# A minibinder against a PepSY domain-containing protein

The binder covers a patch of short helices, adjoining loops and a little strand on its target, a PepSY domain-containing protein from Acuticoccus. It is 64 residues long and meets this surface with two helices and the loop between them.

Target: MKKTLPAALVALAMTTPAALASETPSVAPDVADMPQVLRDIGLQVEGRRNDDDGIVEVWGTLPDGTRVEVHYSQRGVEDIEVRGRHATLPLEIIDNFVTEAAEIYPVLSHITRLTQIDQDDDGEVEMEGWTVDGRKVKAEFDRSGRLLDFERN

Starting binder: MTRYERLLRAYREVERYYREGLLNLSRAAFLRIMRIFRRMLPKAERQDARDRATGRPSARRAAR

All structures here, and all gains, losses and ties, are computed estimates rather than measurements. Each design changes the reference, meaning the best binder so far, and is compared with it.

## Design 1

Does L22A+N24G render the binder less effective at binding the target?

Result: Yes, far less effective by prediction, and no reliable pose emerges. In the reference, the binder's Asn24 hydrogen-bonds to the target's Thr88 and Leu91 backbone, while Leu22 only grazes Thr112 and Val132. Glycine removes a bonding side chain and may loosen the loop, though Leu22 could also matter.

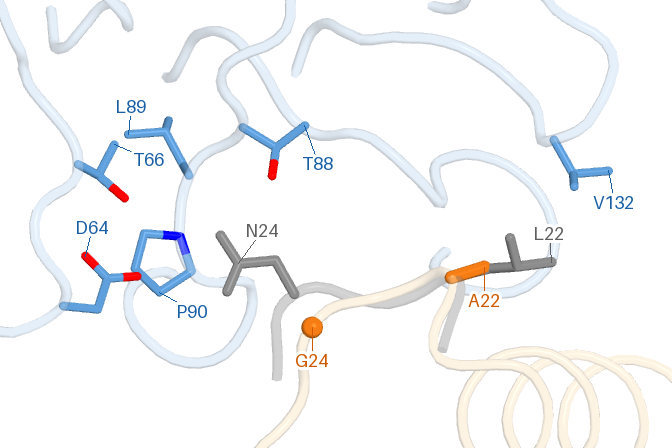
L22A+N24G laid onto the earlier pose near Thr88, Leu89, Pro90 and Val132, with old side chains gray, new ones orange and target residues blue. In every panel, a dashed line is a polar contact in that particular model; a bond that most other predictions lack is treated as absent in the text.

## Design 2

Should I expect I33R+Q47E to boost binding?

Result: Yes, a boost is predicted. The binder's Ile33 packs on the target's Tyr105, whereas arginine reaches a salt bridge with Asp95 and a hydrogen bond to the Leu91 backbone. Elsewhere, the binder's Glu13 gains a hydrogen bond to the target's Ser109, and Arg39 pairs with its Glu100, though some packing is lost. Position 47 makes no lasting contact, so Arg33 is the likelier cause, but it is not tested alone. This becomes the reference.

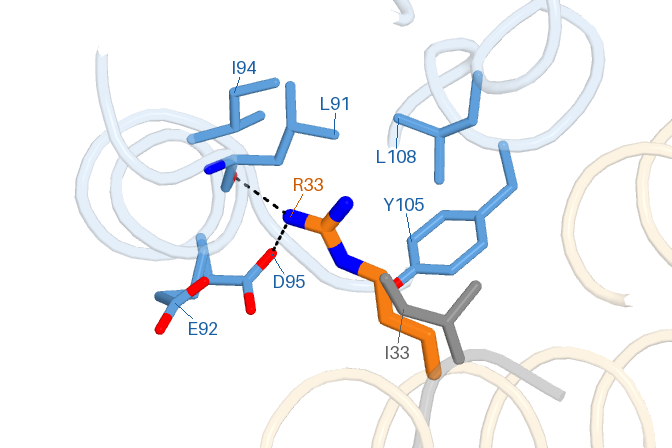
I33R with the target's Leu91, Asp95 and Tyr105.

## Design 3

Might the Y17L+M40F variant be expected to bind the target more poorly?

Result: Yes, poorer binding is expected. The binder's Tyr17 spans the target's Ser109, Thr112 and Val132, but the shorter leucine reaches only Val132. Phe40 rests on the target's Ala102 instead of Tyr105, and the hydrogen bond to Ser109 disappears. Either change could be responsible.

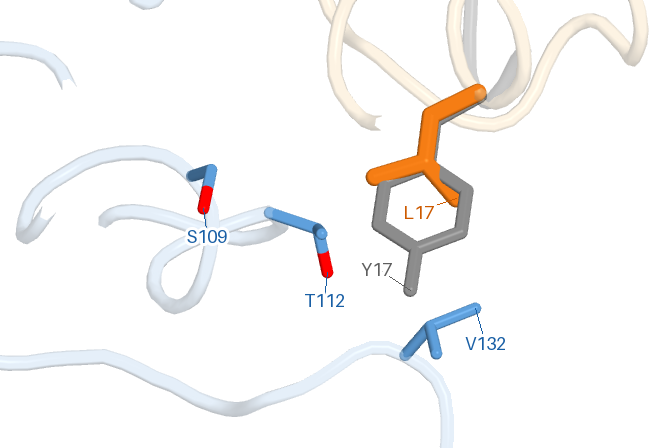
Y17L with the target's Ser109, Thr112 and Val132.

## Design 4

Does R3Q render the binder less effective at binding the target?

Result: No; it is predicted to be about equally effective. Neither side chain at this first-helix position keeps contact with the target, which probably makes the charge dispensable. The reference keeps Arg3.

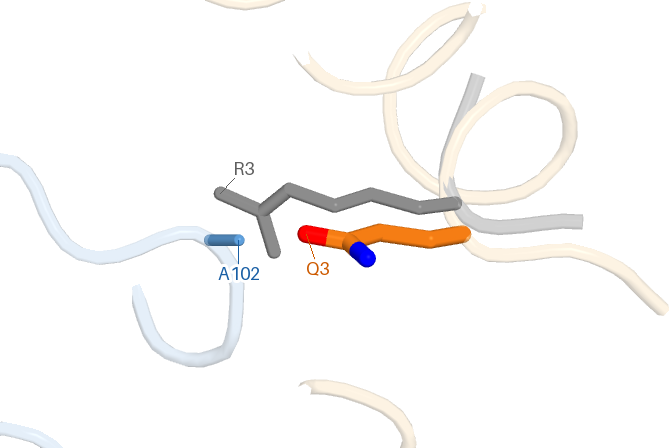
R3Q with the target's Ala102.

## Design 5

Should I expect I36L to boost binding?

Result: No, expect a decline. Both isomers pack on the target's Glu100 and Tyr105. The binder's Ala10 loses touch with the target's Pro106, while Asn24 gains packing on its Leu89. Different branching may reseat the helices, but the contacts offer no clear explanation.

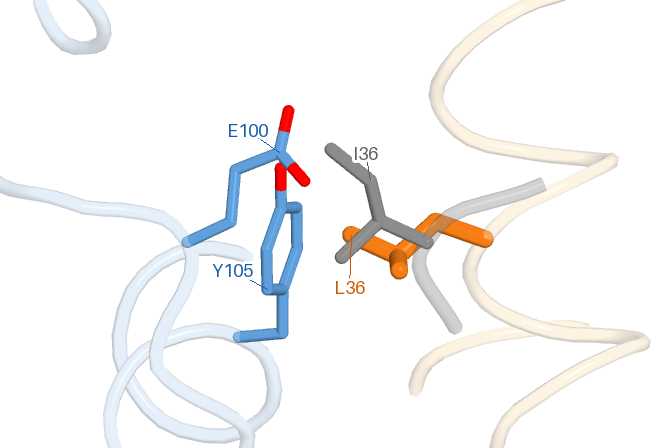
I36L with the target's Glu100 and Tyr105.

## Design 6

Might the A10F+R32H variant be expected to bind the target more poorly?

Result: Yes, much poorer binding is expected. The binder's Arg32 forms a salt bridge with the target's Asp95, which the shorter, mostly neutral histidine hardly reaches. Phe10 still meets the target's Pro106, but the binder's Leu7 no longer does. Both lost charge and added bulk may contribute.

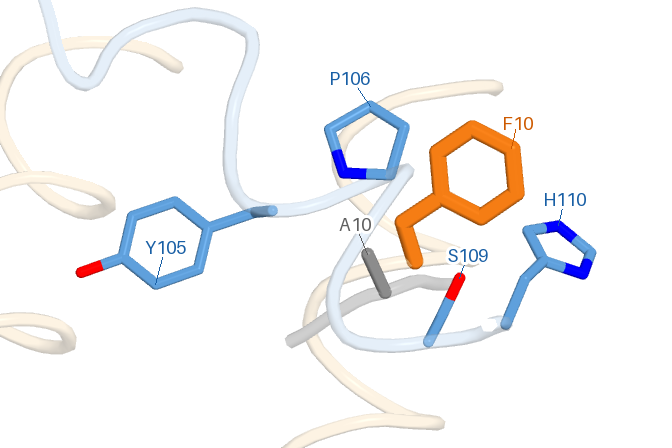
A10F with the target's Tyr105, Pro106, Ser109 and His110.

## Design 7

Does L25E+F37V render the binder less effective at binding the target?

Result: Yes, far less effective by prediction, with no dependable placement on the target. The binder's Leu25 normally lies against the target's Leu91 and Glu92, and Phe37 against its Tyr105. Glutamate would bring a negative charge beside another, and valine would shrink an aromatic contact. Their effects cannot be separated.

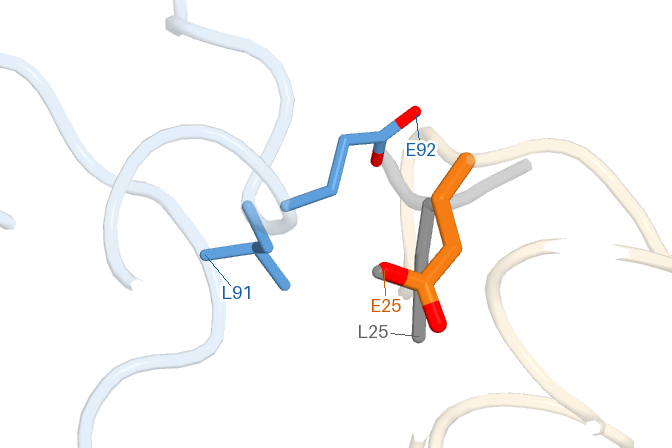
L25E laid onto the earlier pose beside the target's Leu91 and Glu92.

## Design 8

Should I expect R9Y+L25Y to boost binding?

Result: No, expect a steep decline. Position 9 stays clear of the target. Tyr25 keeps leucine's partners, the target's Leu91 and Glu92, but the pose shifts: the binder's second helix gains contacts with Glu103, while its first loses contacts with Pro106 and Ser109. The larger ring may be tilting the binder, though it is not tested alone.

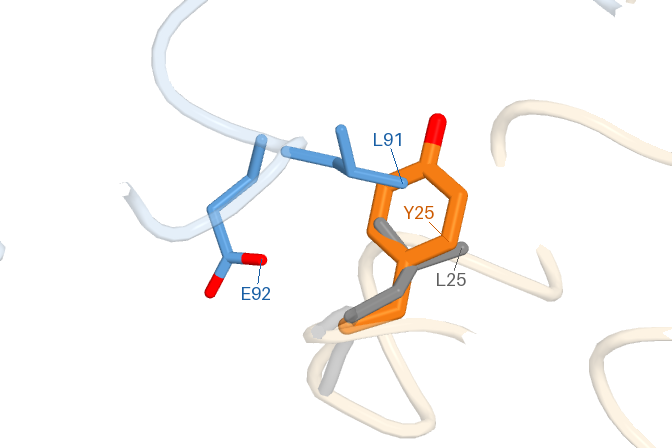
L25Y with the target's Leu91 and Glu92.

## Design 9

Might the L23K variant be expected to bind the target more poorly?

Result: Yes, much poorer binding is expected, and the pose becomes uncertain. The binder's Leu23 nestles against the target's Leu91 and Thr112. Lysine probably suits this sheltered spot badly because its charge needs water or an acidic partner.

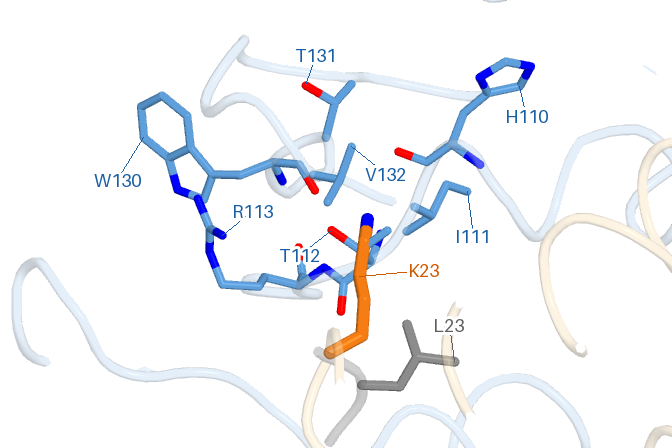
L23K laid onto the earlier pose near the target's His110, Thr112, Arg113 and Val132.

## Design 10

Does A10R+L22Y render the binder less effective at binding the target?

Result: Yes, it is predicted to be far less effective. The binder's Ala10 sits against the target's Pro106, whereas arginine only skims Pro106, Ser109 and His110. New packing of Tyr22 on the target's Val132 and Phe37 on its Pro106 does not compensate. As in design 6, position 10 may lack room.

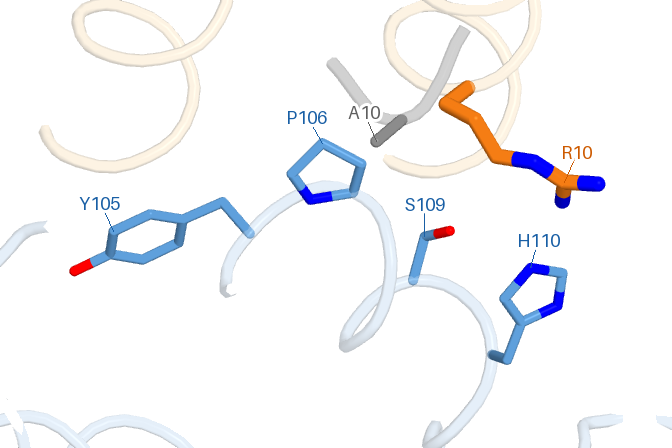
A10R with the target's Pro106, Ser109 and His110.

## Design 11

Should I expect A10L+A63L to boost binding?

Result: No, expect a large decline. Leu10 keeps contact with the target's Pro106, but the binder's Leu7 again loses it. In the tail, previously unengaged, Leu63 reaches the target's Pro106, Leu147 and Phe150. Crowding at position 10 would fit, though the tail could share the blame.

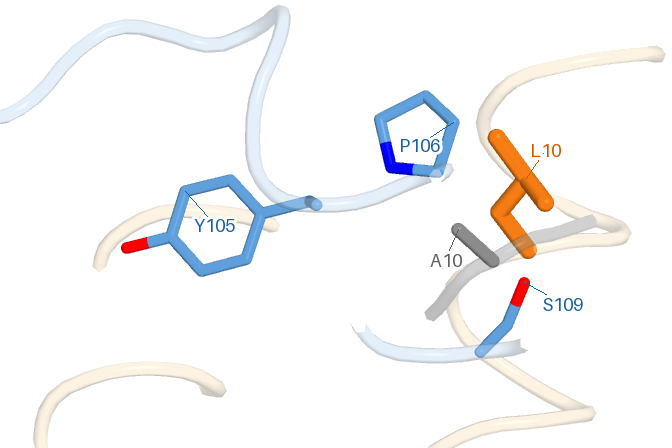
A10L with the target's Tyr105, Pro106 and Ser109.

## Design 12

Might the A10D variant be expected to bind the target more poorly?

Result: Yes, much poorer binding is expected. Aspartate trades alanine's packing on the target's Pro106 for glancing contact with Pro106, Ser109 and His110. This change stands alone, and together with the other replacements here it suggests that the site needs a small, nonpolar side chain.

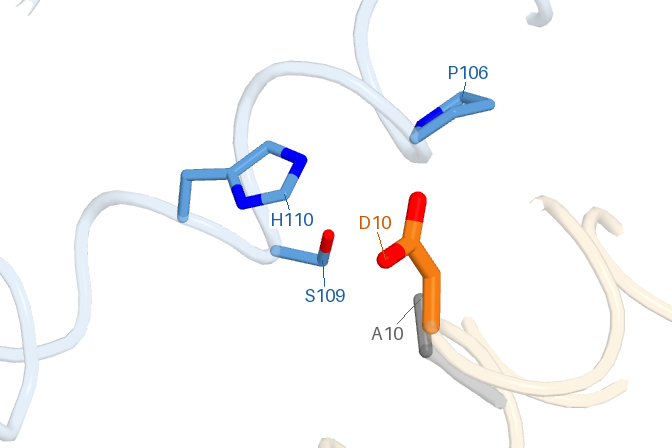
A10D with the target's Pro106, Ser109 and His110, the old binder laid onto the new pose.

## Design 13

Does M40R render the binder less effective at binding the target?

Result: Yes, far less effective by prediction. The binder's Met40 packs on the target's Tyr105, while arginine moves to Ile104 and forms no salt bridge. Phenylalanine also leaves Tyr105 in design 3, so methionine's flexible, nonpolar chain seems to fit that ring particularly well.

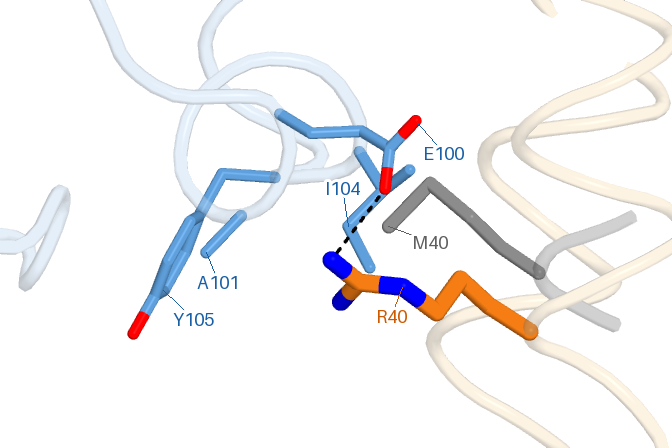
M40R with the target's Glu100, Ile104 and Tyr105.

## Design 14

Should I expect V14Y to boost binding?

Result: Yes, a boost is predicted. Valine and tyrosine both pack on the target's Leu108 and Ser109. The partners are unchanged, so the gain may come from the ring covering them more fully, or from tyrosine suiting the binder's helix better. This becomes the reference, retaining I33R+Q47E.

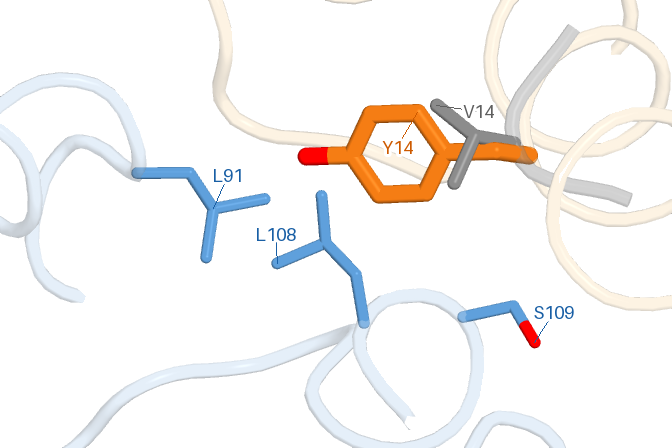
V14Y with the target's Leu91, Leu108 and Ser109.

## Design 15

Might the R39E variant be expected to bind the target more poorly?

Result: No; predicted binding is similar. The binder's Arg39 forms a salt bridge with the target's Glu100, and glutamate makes no stable contact. The pair may be too exposed to water to add much. The reference keeps Arg39.

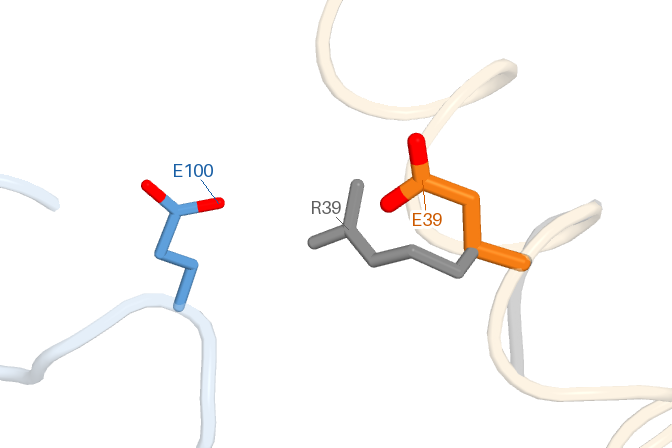
R39E with the target's Glu100.

## Design 16

Does E13I+L25A render the binder less effective at binding the target?

Result: Yes, it is predicted to be far less effective. Ile13 cannot make glutamate's hydrogen bond to the target's Ser109, and Ala25 leaves its Leu91 and scarcely meets Glu92. The binder's Ser26 also loses its backbone hydrogen bond to Glu92, and Leu7 and Tyr17 lose some packing. Both the first helix and the loop appear to loosen, so neither change can be singled out.

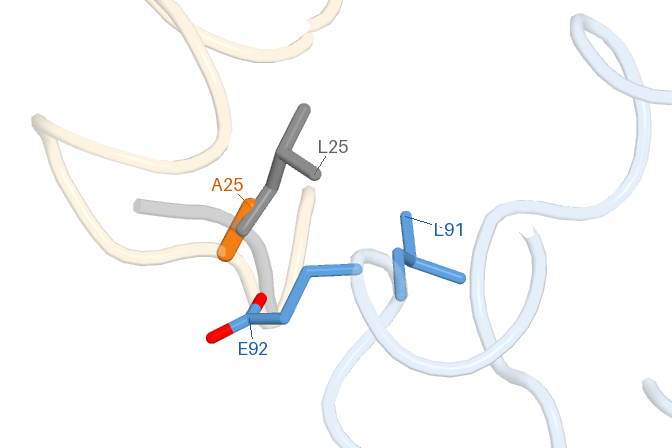
L25A with the target's Leu91 and Glu92.

## The best design and what the target wants

Design 14 is the best overall. It carries V14Y+I33R+Q47E, has a confidently modelled interface, and is predicted to bind far better than the starting binder.

Final binder: MTRYERLLRAYREYERYYREGLLNLSRAAFLRRMRIFRRMLPKAEREDARDRATGRPSARRAAR

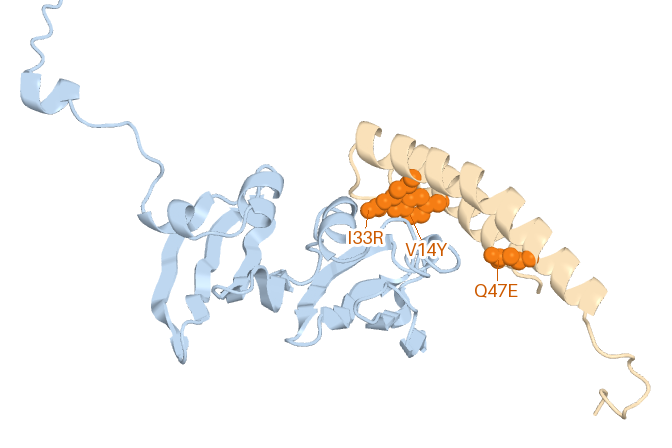
The whole final complex, with the target pale blue, the binder pale orange and side chains that differ from the start as orange spheres.

On the binder's first helix, the predictions favor a small Ala10 against the target's Pro106, a large Tyr14 over Leu108 and Ser109, and Tyr17 reaching Thr112 and Val132. The binder's Glu13 adds a hydrogen bond to Ser109.

In the loop, they favor leucines at 23 and 25 around the target's Leu91, with the binder's Asn24 and Ser26 hydrogen-bonding along the stretch from Thr88 to Glu92. On the second helix, they favor arginines at 32 and 33 facing the target's Asp95, and nonpolar Ile36, Phe37 and Met40 around its Tyr105. Support for positions 13, 17, 24, 25, 32, 33 and 37 comes only from paired changes, and Ser26 is never varied.

The predictions argue against bulk or charge at binder position 10, positive charge at 23 or 40, and even the modest swap to leucine at 36. Positions 3 and 39 tolerate the changes tried, so not every salt bridge appears to be needed.